# Nanobody mutations against a GreA/GreB domain protein

The target is a transcription elongation factor GreA/GreB C-terminal domain-containing protein from Candidatus Hydrogenedentes.

Target sequence: MSTRQIVVTERDCETLHKRIELLTGGVDEDSWSSVRRLNEELNHATILHGEPVPDDVVTMNSSLILQDTQTHRERLCTLVYPGFLSGAPDHISVLSPLGTALLGSRVGETLVYEKDGGERRAVVVDIVYQPEAEGHAFL

Starting nanobody, numbered sequentially rather than by an antibody scheme: DVQLQASGGGSVQAGGSLRLSCVASQNIFSFYAVGWYRQVPGSQRERVALIFGGYTKYAGSVEGRFTISRDNAKNSIYLQMNNLKPEDSAVYYCRANNKEAYWGQGTQVTVSS

Structure prediction before any mutation:
């Protein structure tokens, strides 16, 4: 089954491939499966080669408000590269099911991802910080 | 839990200015997205202005006219509203969001032609 079509910056795509390359040595099958899923999405992504990034697209290191569609609770979270640890609000690894679903998604889009053996749904309500919009894409 | 109290609403003529204030019961700048939302009867609340860290974001309809600011020492945020238009009439709410969303009580803004 093909993955959805997402929009990803060239820089994020290149950085993700480099990080995936670093992670594959000695990685167990669970990490391998999440890497395979992310690679499939990247392989089908529309890559922005220097074009302006739409300000409603979730990019790496974006901070956003995510709403659970069942409870309607909203939480602030940040999409991050694997291995980044912080005491800040919910950092969501791009290799997690939710993180893979977040990358390249747009404000208002309903996301479907696996959690605890079931299907979950969430909506990106707002992007509160997008590195590209603030001129911080090199971070 | 964070308690928020908004104030500063009122009536003004079109072209006028108002400044809203929101005071929090505790620090709202570490790990919170804080901002102002507004609601017209029968509609959903919409984001007007927001601060997260050092970054600000505005609704397109208010950009260039409204300015959000903060005072960390007073646990407060402000909304300076200039060149007000009748369509800016609404109840304005302040909000702080981390893993949970906390809302202040509304303050009415009415802009007459």
């Amino acid at each position: 089954m093909s993955t959805r079509q997402i929009v990803v910056t060239e820089r994020d795509c290149e950085t993700l491939h480099k990080r995936i390359e670093l992670l594959t040595g000695g990685v167990d099958e669970d990490s391998w499966s999440s890497v395979r899923r992310l690679n499939e999405e990247l392989n089908h992504a529309t890559i922005l080669h220097g074009e302006p990034v739409p300000d409603d697209v979730v990019t790496m290191n974006s901070s956003l408000i995510l709403q659970d569609t069942q409870t309607h609770r909203e939480r602030l979270c940040t999409l991050v590269y694997p291995g980044f640890l912080s005491g800040a609000p919910d950092h969501i690894s791009v290799l997690s099911p939710l993180g893979t679903a977040l990358l390249g998604s747009r404000v208002g889009e309903t996301l479907v991802y696996e959690k605890d053996g079931g299907e979950r749904r969430a909506v990106v309500v707002d992007i509160v910080y997008q590195p590209e919009a603030e001129g911080h894409a090199f971070l | 839990d964070v308690q928020l109290q908004a104030s500063g609403g009122g009536s003004v003529q079109a072209g006028g200015s108002l400044r809203l204030s929101c005071v929090a019961s505790q620090n709202i700048f570490s790990f919170y997205a804080v901002g102002w939302y507004r609601q017209v009867p029968g509609s959903q609340r919409e984001r007007v202005a927001l601060i997260f860290g050092g970054y600000t974001k505005y609704a397109g309809s208010v950009e260039g006219r409204f300015t959000i600011s903060r005072d960390n020492a007073k646990n407060s945020i402000y909304l300076q509203m200039n060149n007000l238009k009748p369509e800016d009439s609404a109840v304005y709410y302040c909000r702080a969001n981390n893993k949970e969303a906390y809302w202040g009580q509304g303050t009415q803004v009415t802009v007459s032609s």

All structures and binding outcomes here are computer predictions, not measurements.

## p.Ala33Pro and p.Leu50Ser

What do proline in CDR1 and serine in CDR2 do to the starting nanobody, the current lead?

Prediction: Binding is expected to diminish sharply. In the lead, Ala33 rests against target Leu76 and Leu50 against target Val128. The mutant has no reliable pose, but proline may strain the backbone, and serine offers little nonpolar surface.

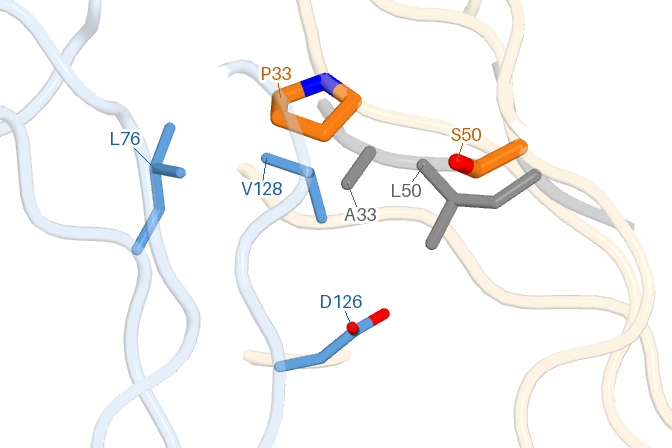
p.Ala33Pro and p.Leu50Ser near target Leu76, Asp126 and Val128, with old side chains gray, new ones orange and target residues blue. Dashes in these pictures mark polar contacts in a single prediction; the text counts only contacts that most of the models share.

## p.Phe31Gly and p.Phe52Val

What follows from shrinking a phenylalanine in both CDR1 and CDR2?

Prediction: The modelled interface deteriorates greatly. Phe31 lies against target Ala88 and Pro89, while Phe52 spans target Ser63, Leu76, Val128 and Tyr129. The mutant's placement is uncertain, though valine probably cannot cover such a broad patch.

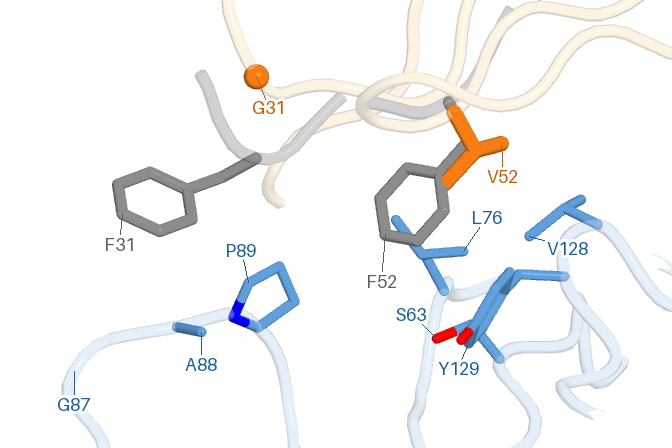
p.Phe31Gly and p.Phe52Val overlaid on the lead's pose, with target Leu76, Pro89 and Tyr129.

## p.Ala33Arg and p.Tyr55Arg

How does an arginine in each of CDR1 and CDR2 fare?

Prediction: The pair is predicted to be severely damaging, with no dependable pose. Tyr55 packs against target Tyr129, Glu134 and His136, also hydrogen-bonding to the histidine. Arginine may imitate that ring poorly, or be too bulky where Ala33 meets target Leu76.

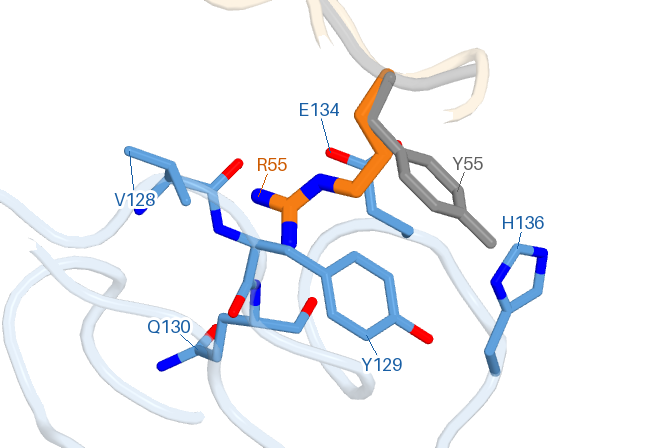
p.Tyr55Arg overlaid on the lead's pose, with target Tyr129, Glu134 and His136.

## p.Phe52Thr and p.Glu100Asp

What if CDR2 gains a threonine and an acidic CDR3 side chain is shortened?

Prediction: Modelled binding falls steeply, and the mutant cannot be placed with confidence. Threonine removes the ring covering target Leu76 and Val128. Aspartate keeps the charge with which Glu100 pairs with target Arg73, but has less reach. Either change could be responsible.

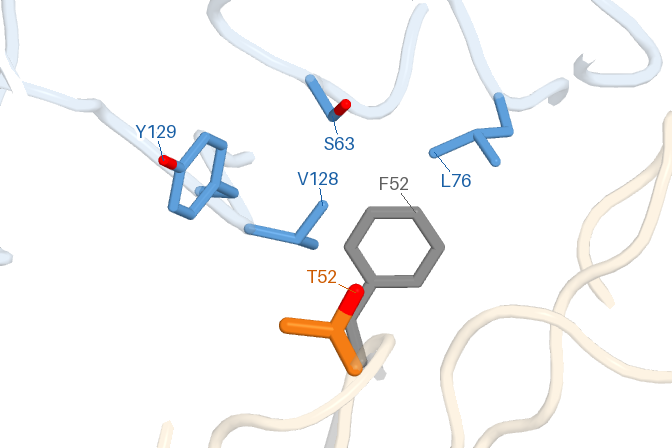
p.Phe52Thr with target Ser63, Leu76, Val128 and Tyr129.

## p.Asn97His and p.Glu100Ala

Does CDR3 accept histidine and alanine at these positions?

Prediction: A large deterioration is computed, leaving the geometry unclear. Asn97 hydrogen-bonds to the backbone of target Glu74, a spot that histidine's ring might fit badly. Alanine cannot form Glu100's salt bridge with target Arg73.

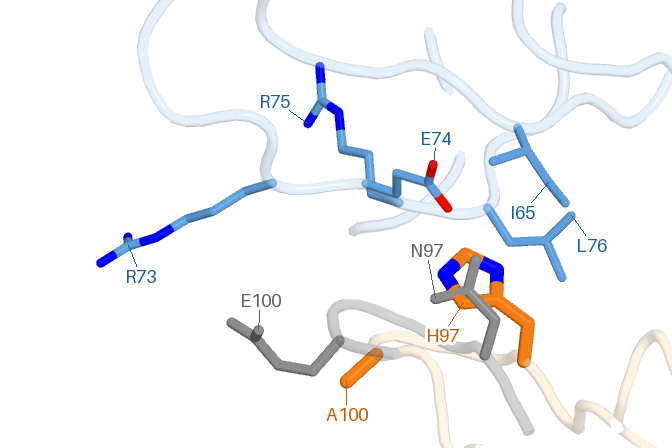
p.Asn97His and p.Glu100Ala with target Arg73, Glu74 and Leu76.

## p.Leu50Val and p.Glu100Leu

What comes of a smaller CDR2 side chain and a nonpolar one in CDR3?

Prediction: These mutations are predicted to diminish binding greatly. Valine may fall short of target Val128, which Leu50 touches, and leucine has no charge to offer target Arg73. Without a trustworthy pose, both explanations are tentative.

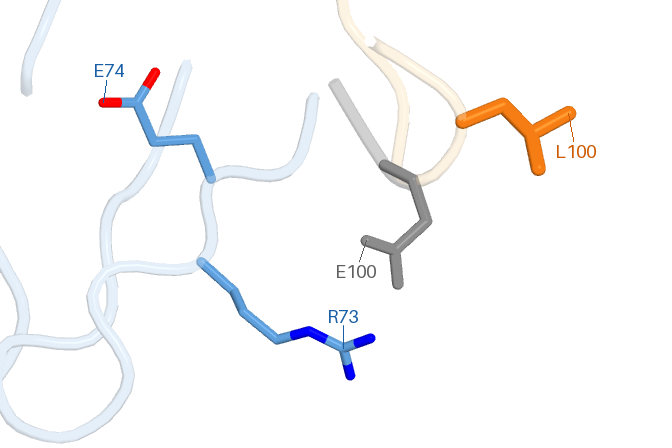
p.Glu100Leu overlaid on the lead's pose, with target Arg73 and Glu74.

## p.Asn98Met and p.Lys99Pro

How do neighboring methionine and proline residues affect CDR3?

Prediction: The modelled interface deteriorates badly, and no clear pose emerges. Asn98 makes a backbone-to-backbone hydrogen bond with target Leu76, and Lys99 leans on target Asp90. Proline restricts backbone shape and could disturb the adjacent bond.

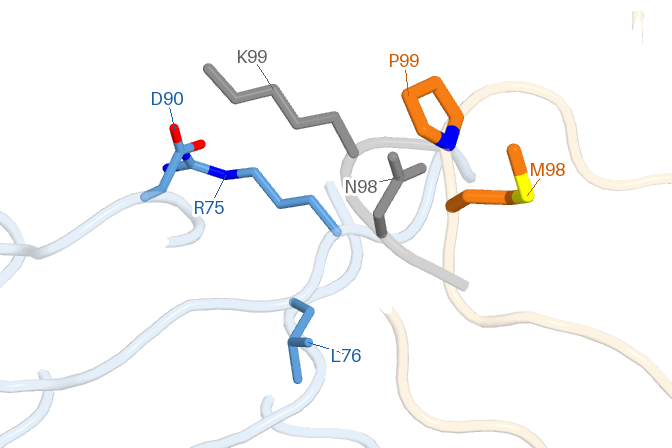
p.Asn98Met and p.Lys99Pro overlaid on the lead's pose, with target Arg75, Leu76 and Asp90.

## p.Tyr55Thr and p.Arg95Ser

Can small hydroxyl-bearing residues replace larger ones in CDR2 and CDR3?

Prediction: This mutant is predicted to bind far more weakly, in no well-defined position. Threonine probably cannot span target Tyr129 and His136 as Tyr55 does, and serine gives up Arg95's salt bridge with target Glu74.

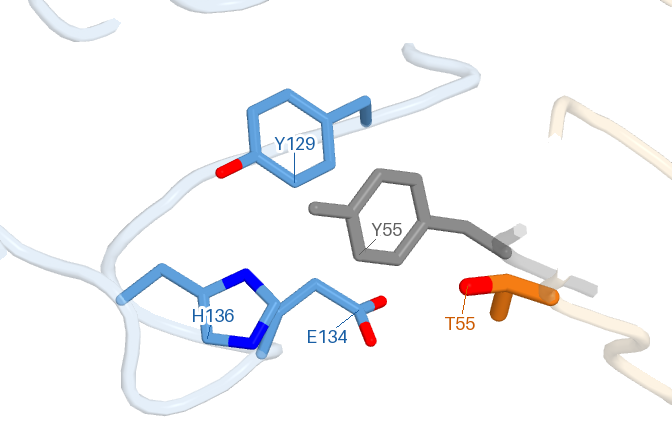
p.Tyr55Thr with target Tyr129, Glu134 and His136.

## p.Asn98Thr and p.Glu100Asp

What is the effect of two chemically modest changes in CDR3?

Prediction: The combination is predicted to be highly damaging, with no credible pose. Threonine can in principle keep the backbone bond to target Leu76, and aspartate can still attract target Arg73, so the lead's contacts do not readily explain a loss this large.

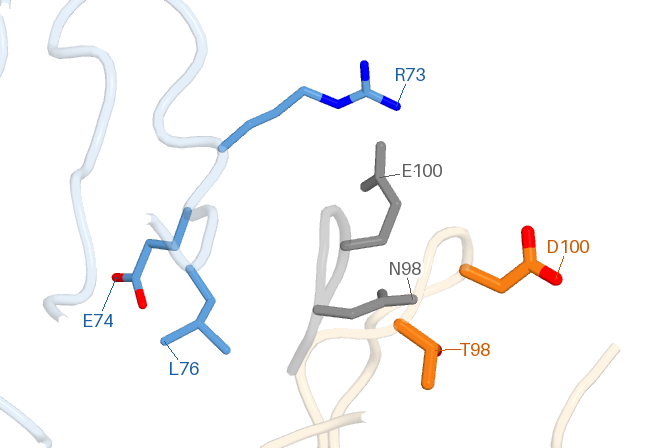
p.Asn98Thr and p.Glu100Asp overlaid on the lead's pose, with target Arg73, Glu74 and Leu76.

## p.Arg95Tyr and p.Glu100Asp

What happens when the same aspartate accompanies a CDR3 tyrosine?

Prediction: Expected binding drops heavily. In the lead, Arg95 and Glu100 complement the charges of target Glu74 and Arg73, respectively. Neutralizing one partner and shortening the other may spoil that match, although the mutant's pose is unresolved.

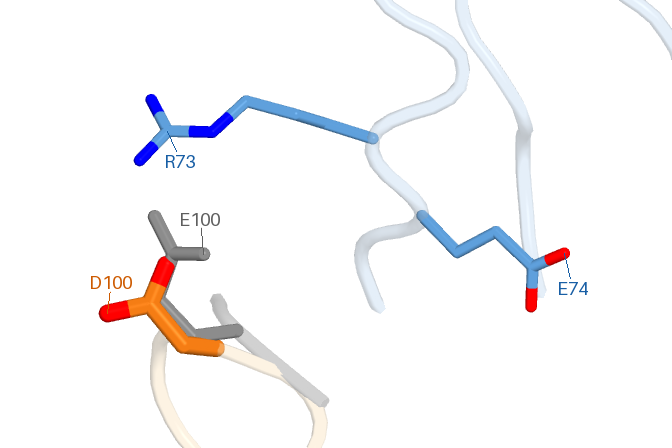
p.Glu100Asp overlaid on the lead's pose, with target Arg73 and Glu74.

## p.Phe31Met and p.Ala101Asn

How does the nanobody respond to methionine in CDR1 and asparagine in CDR3?

Prediction: The modelled interface deteriorates drastically, with no reliable placement. Methionine replaces the ring beside target Ala88 and Pro89, while asparagine enlarges a residue that only grazes target Glu74. These contacts leave the cause unclear.

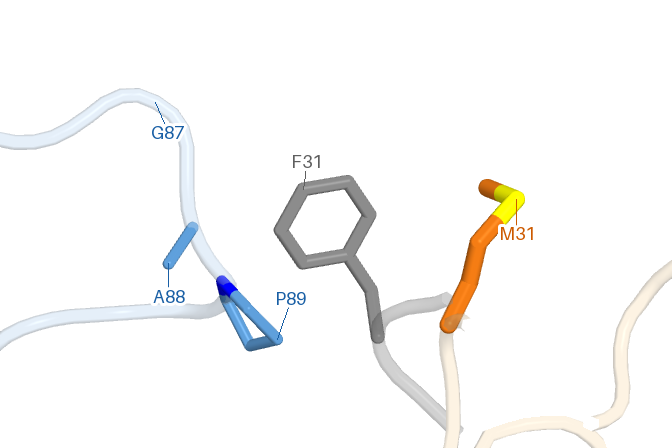
p.Phe31Met overlaid on the lead's pose, with target Gly87, Ala88 and Pro89.

## p.Tyr55Lys and p.Asn98Lys

What does a lysine in each of CDR2 and CDR3 do?

Prediction: Binding is predicted to diminish greatly, and the pose is uncertain. Lysine at 55 might attract target Glu134, but lacks a flat face for target Tyr129 and His136. The other lysine adds charge where the lead bonds to target Leu76 through its backbone.

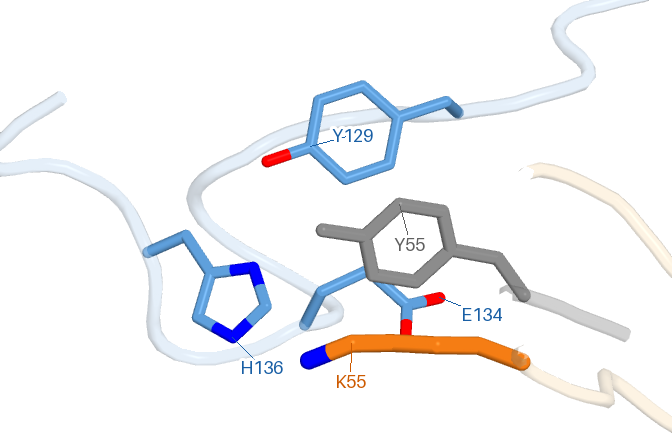
p.Tyr55Lys with target Tyr129, Glu134 and His136.

## p.Tyr55Ala and p.Thr56Asp

How do adjacent alanine and aspartate residues fare in CDR2?

Prediction: The pair is predicted to be damaging, though less so than the preceding ones. Alanine removes the ring and its hydrogen bond to target His136. Thr56 just brushes target Glu134, which could repel aspartate. No dependable pose is available to check this.

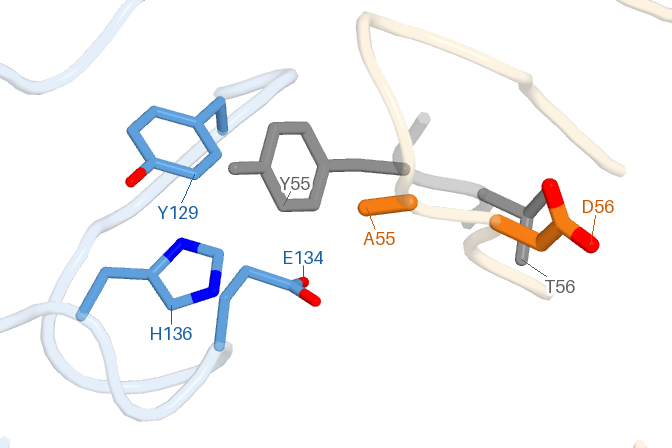
p.Tyr55Ala and p.Thr56Asp with target Tyr129, Glu134 and His136.

## p.Asn97Val and p.Asn98Tyr

What if two CDR3 asparagines become valine and tyrosine?

Prediction: The modelled interface improves, and this mutant becomes the current lead. Val97 trades a hydrogen bond to the target Glu74 backbone for packing against target Ile65, Arg75 and Leu76. Tyr98 keeps the backbone bond with target Leu76 and also reaches target Asp90.

Elsewhere, binder Ala101 gains a backbone bond with target Glu74, while binder Ala33 leaves target Leu76. Broader packing plausibly explains the gain, but neither mutation can be credited alone.

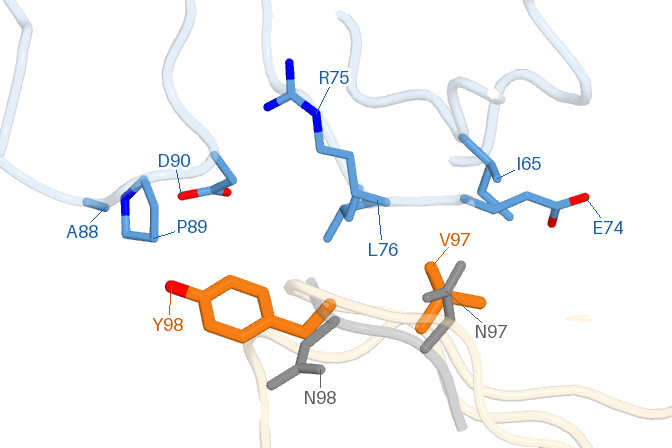
p.Asn97Val and p.Asn98Tyr with target Ile65, Arg75, Leu76 and Asp90.

## p.Phe52Tyr and p.Lys99Val

What follows from adding a hydroxyl in CDR2 and a valine in CDR3?

Prediction: Together they are predicted to boost binding, and both join the current lead. Tyr52 preserves the phenylalanine's packing and adds a hydrogen bond to target Ser63, apparently suiting a nonpolar patch with a polar edge. Val99 touches target Pro89, as Lys99 does in the previous lead.

Binder Tyr98 now also packs against target Leu76 and Pro89 and hydrogen-bonds to target Asp90, while binder Ala101 loses its backbone bond. The benefit may therefore be spread across both loops.

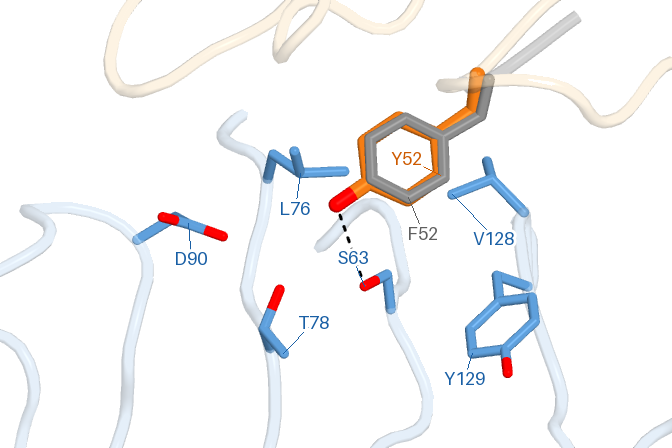
p.Phe52Tyr with target Ser63, Leu76, Val128 and Tyr129.

## p.Tyr52Asn and p.Tyr55Gln

Can amide side chains stand in for these two CDR2 tyrosines?

Prediction: The exchange is predicted to be very damaging. Asn52 retains only the contact with target Val128. Gln55 still touches target Tyr129 and His136, but loses the hydrogen bond and the contact with target Glu134. Binder Lys57 also loses its salt bridge to target Asp126, although binder Ala33 regains target Leu76. Polarity alone seems a poor substitute for the rings.

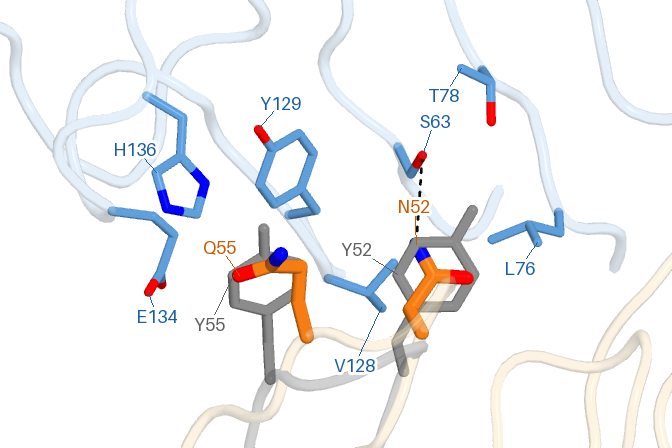
p.Tyr52Asn and p.Tyr55Gln with target Ser63, Val128, Tyr129 and His136.

## p.Leu50Tyr and p.Tyr98Ile

What happens when CDR2 gains a tyrosine and CDR3 loses one?

Prediction: The modelled interface deteriorates sharply, with no convincing pose. Tyrosine may crowd the place where Leu50 meets target Val128. Isoleucine cannot reproduce Tyr98's side-chain hydrogen bond to target Asp90 and may cover less of target Leu76 and Pro89.

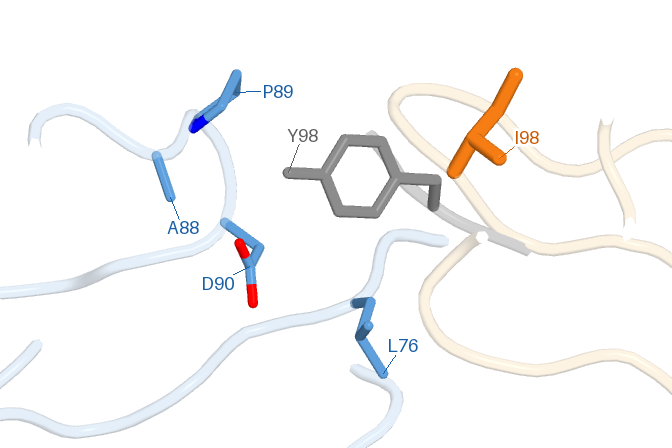
p.Tyr98Ile overlaid on the lead's pose, with target Leu76, Pro89 and Asp90.

## p.Phe31Lys and p.Ala101Asp

How do a positive charge in CDR1 and a negative one in CDR3 fare?

Prediction: The pair is predicted to be advantageous and is carried forward. Phe31 only skims target Leu76 in the current lead, and Lys31 does likewise. Ala101 packs against target Glu74, whereas Asp101 puts a like charge beside it.

Binder Val99 gains contact with target Asp90, but Leu50, Val97 and Glu100 lose their links to target Val128, Leu76 and Arg73, respectively. The contacts do not explain the improvement.

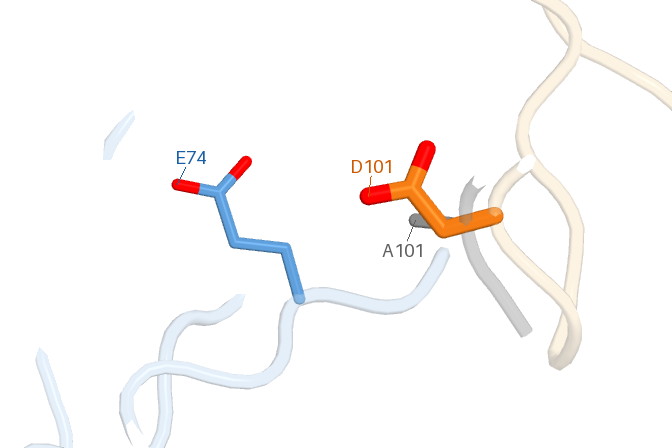
p.Ala101Asp with target Glu74.

## The resulting design

The best design overall carries p.Phe31Lys, p.Phe52Tyr, p.Asn97Val, p.Asn98Tyr, p.Lys99Val and p.Ala101Asp. It is predicted to bind far better than the start, with a confidently modelled interface.

Its sequence: DVQLQASGGGSVQAGGSLRLSCVASQNIFSKYAVGWYRQVPGSQRERVALIYGGYTKYAGSVEGRFTISRDNAKNSIYLQMNNLKPEDSAVYYCRAVYVEDYWGQGTQVTVSS

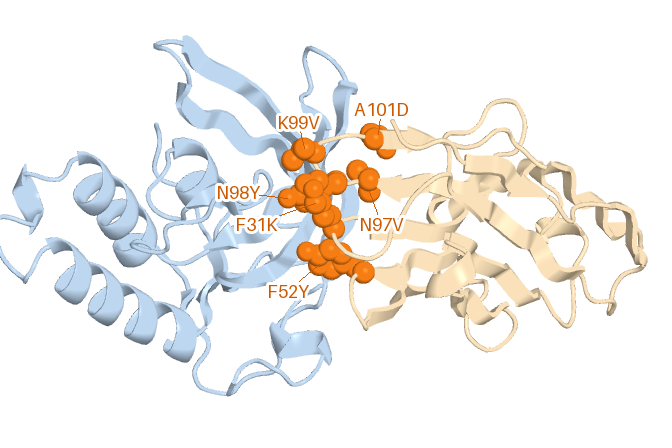
The final complex, with the target pale blue, the binder pale orange and side chains that differ from the start as orange spheres.

## What this target wants

The predictions favor three binder tyrosines that combine packing with hydrogen bonding. Tyr52 covers target Leu76, Val128 and Tyr129 and bonds to Ser63. Tyr55 lies against target Tyr129 and Glu134 and bonds to His136. Tyr98 meets target Leu76 and Pro89 and bonds to Asp90, while its backbone pairs with Leu76. Compact nonpolar valines at binder positions 97 and 99 extend the packing to target Ile65 and Arg75.

The favored design also keeps complementary charges: binder framework Arg47 and CDR2 Lys57 pair with target Asp126, and binder Arg95 with target Glu74. Lys57 additionally bonds to the backbone of target Ile127.

The predictions discourage nonaromatic replacements at binder positions 52, 55 and 98, and loss of the charge at 95. Mutants altering Ala33, Leu50 or Glu100 also fare poorly, although the best design does without their original contacts. Because every mutant changes two residues, these preferences are inferences, and the like charge at Asp101 is no general rule to copy.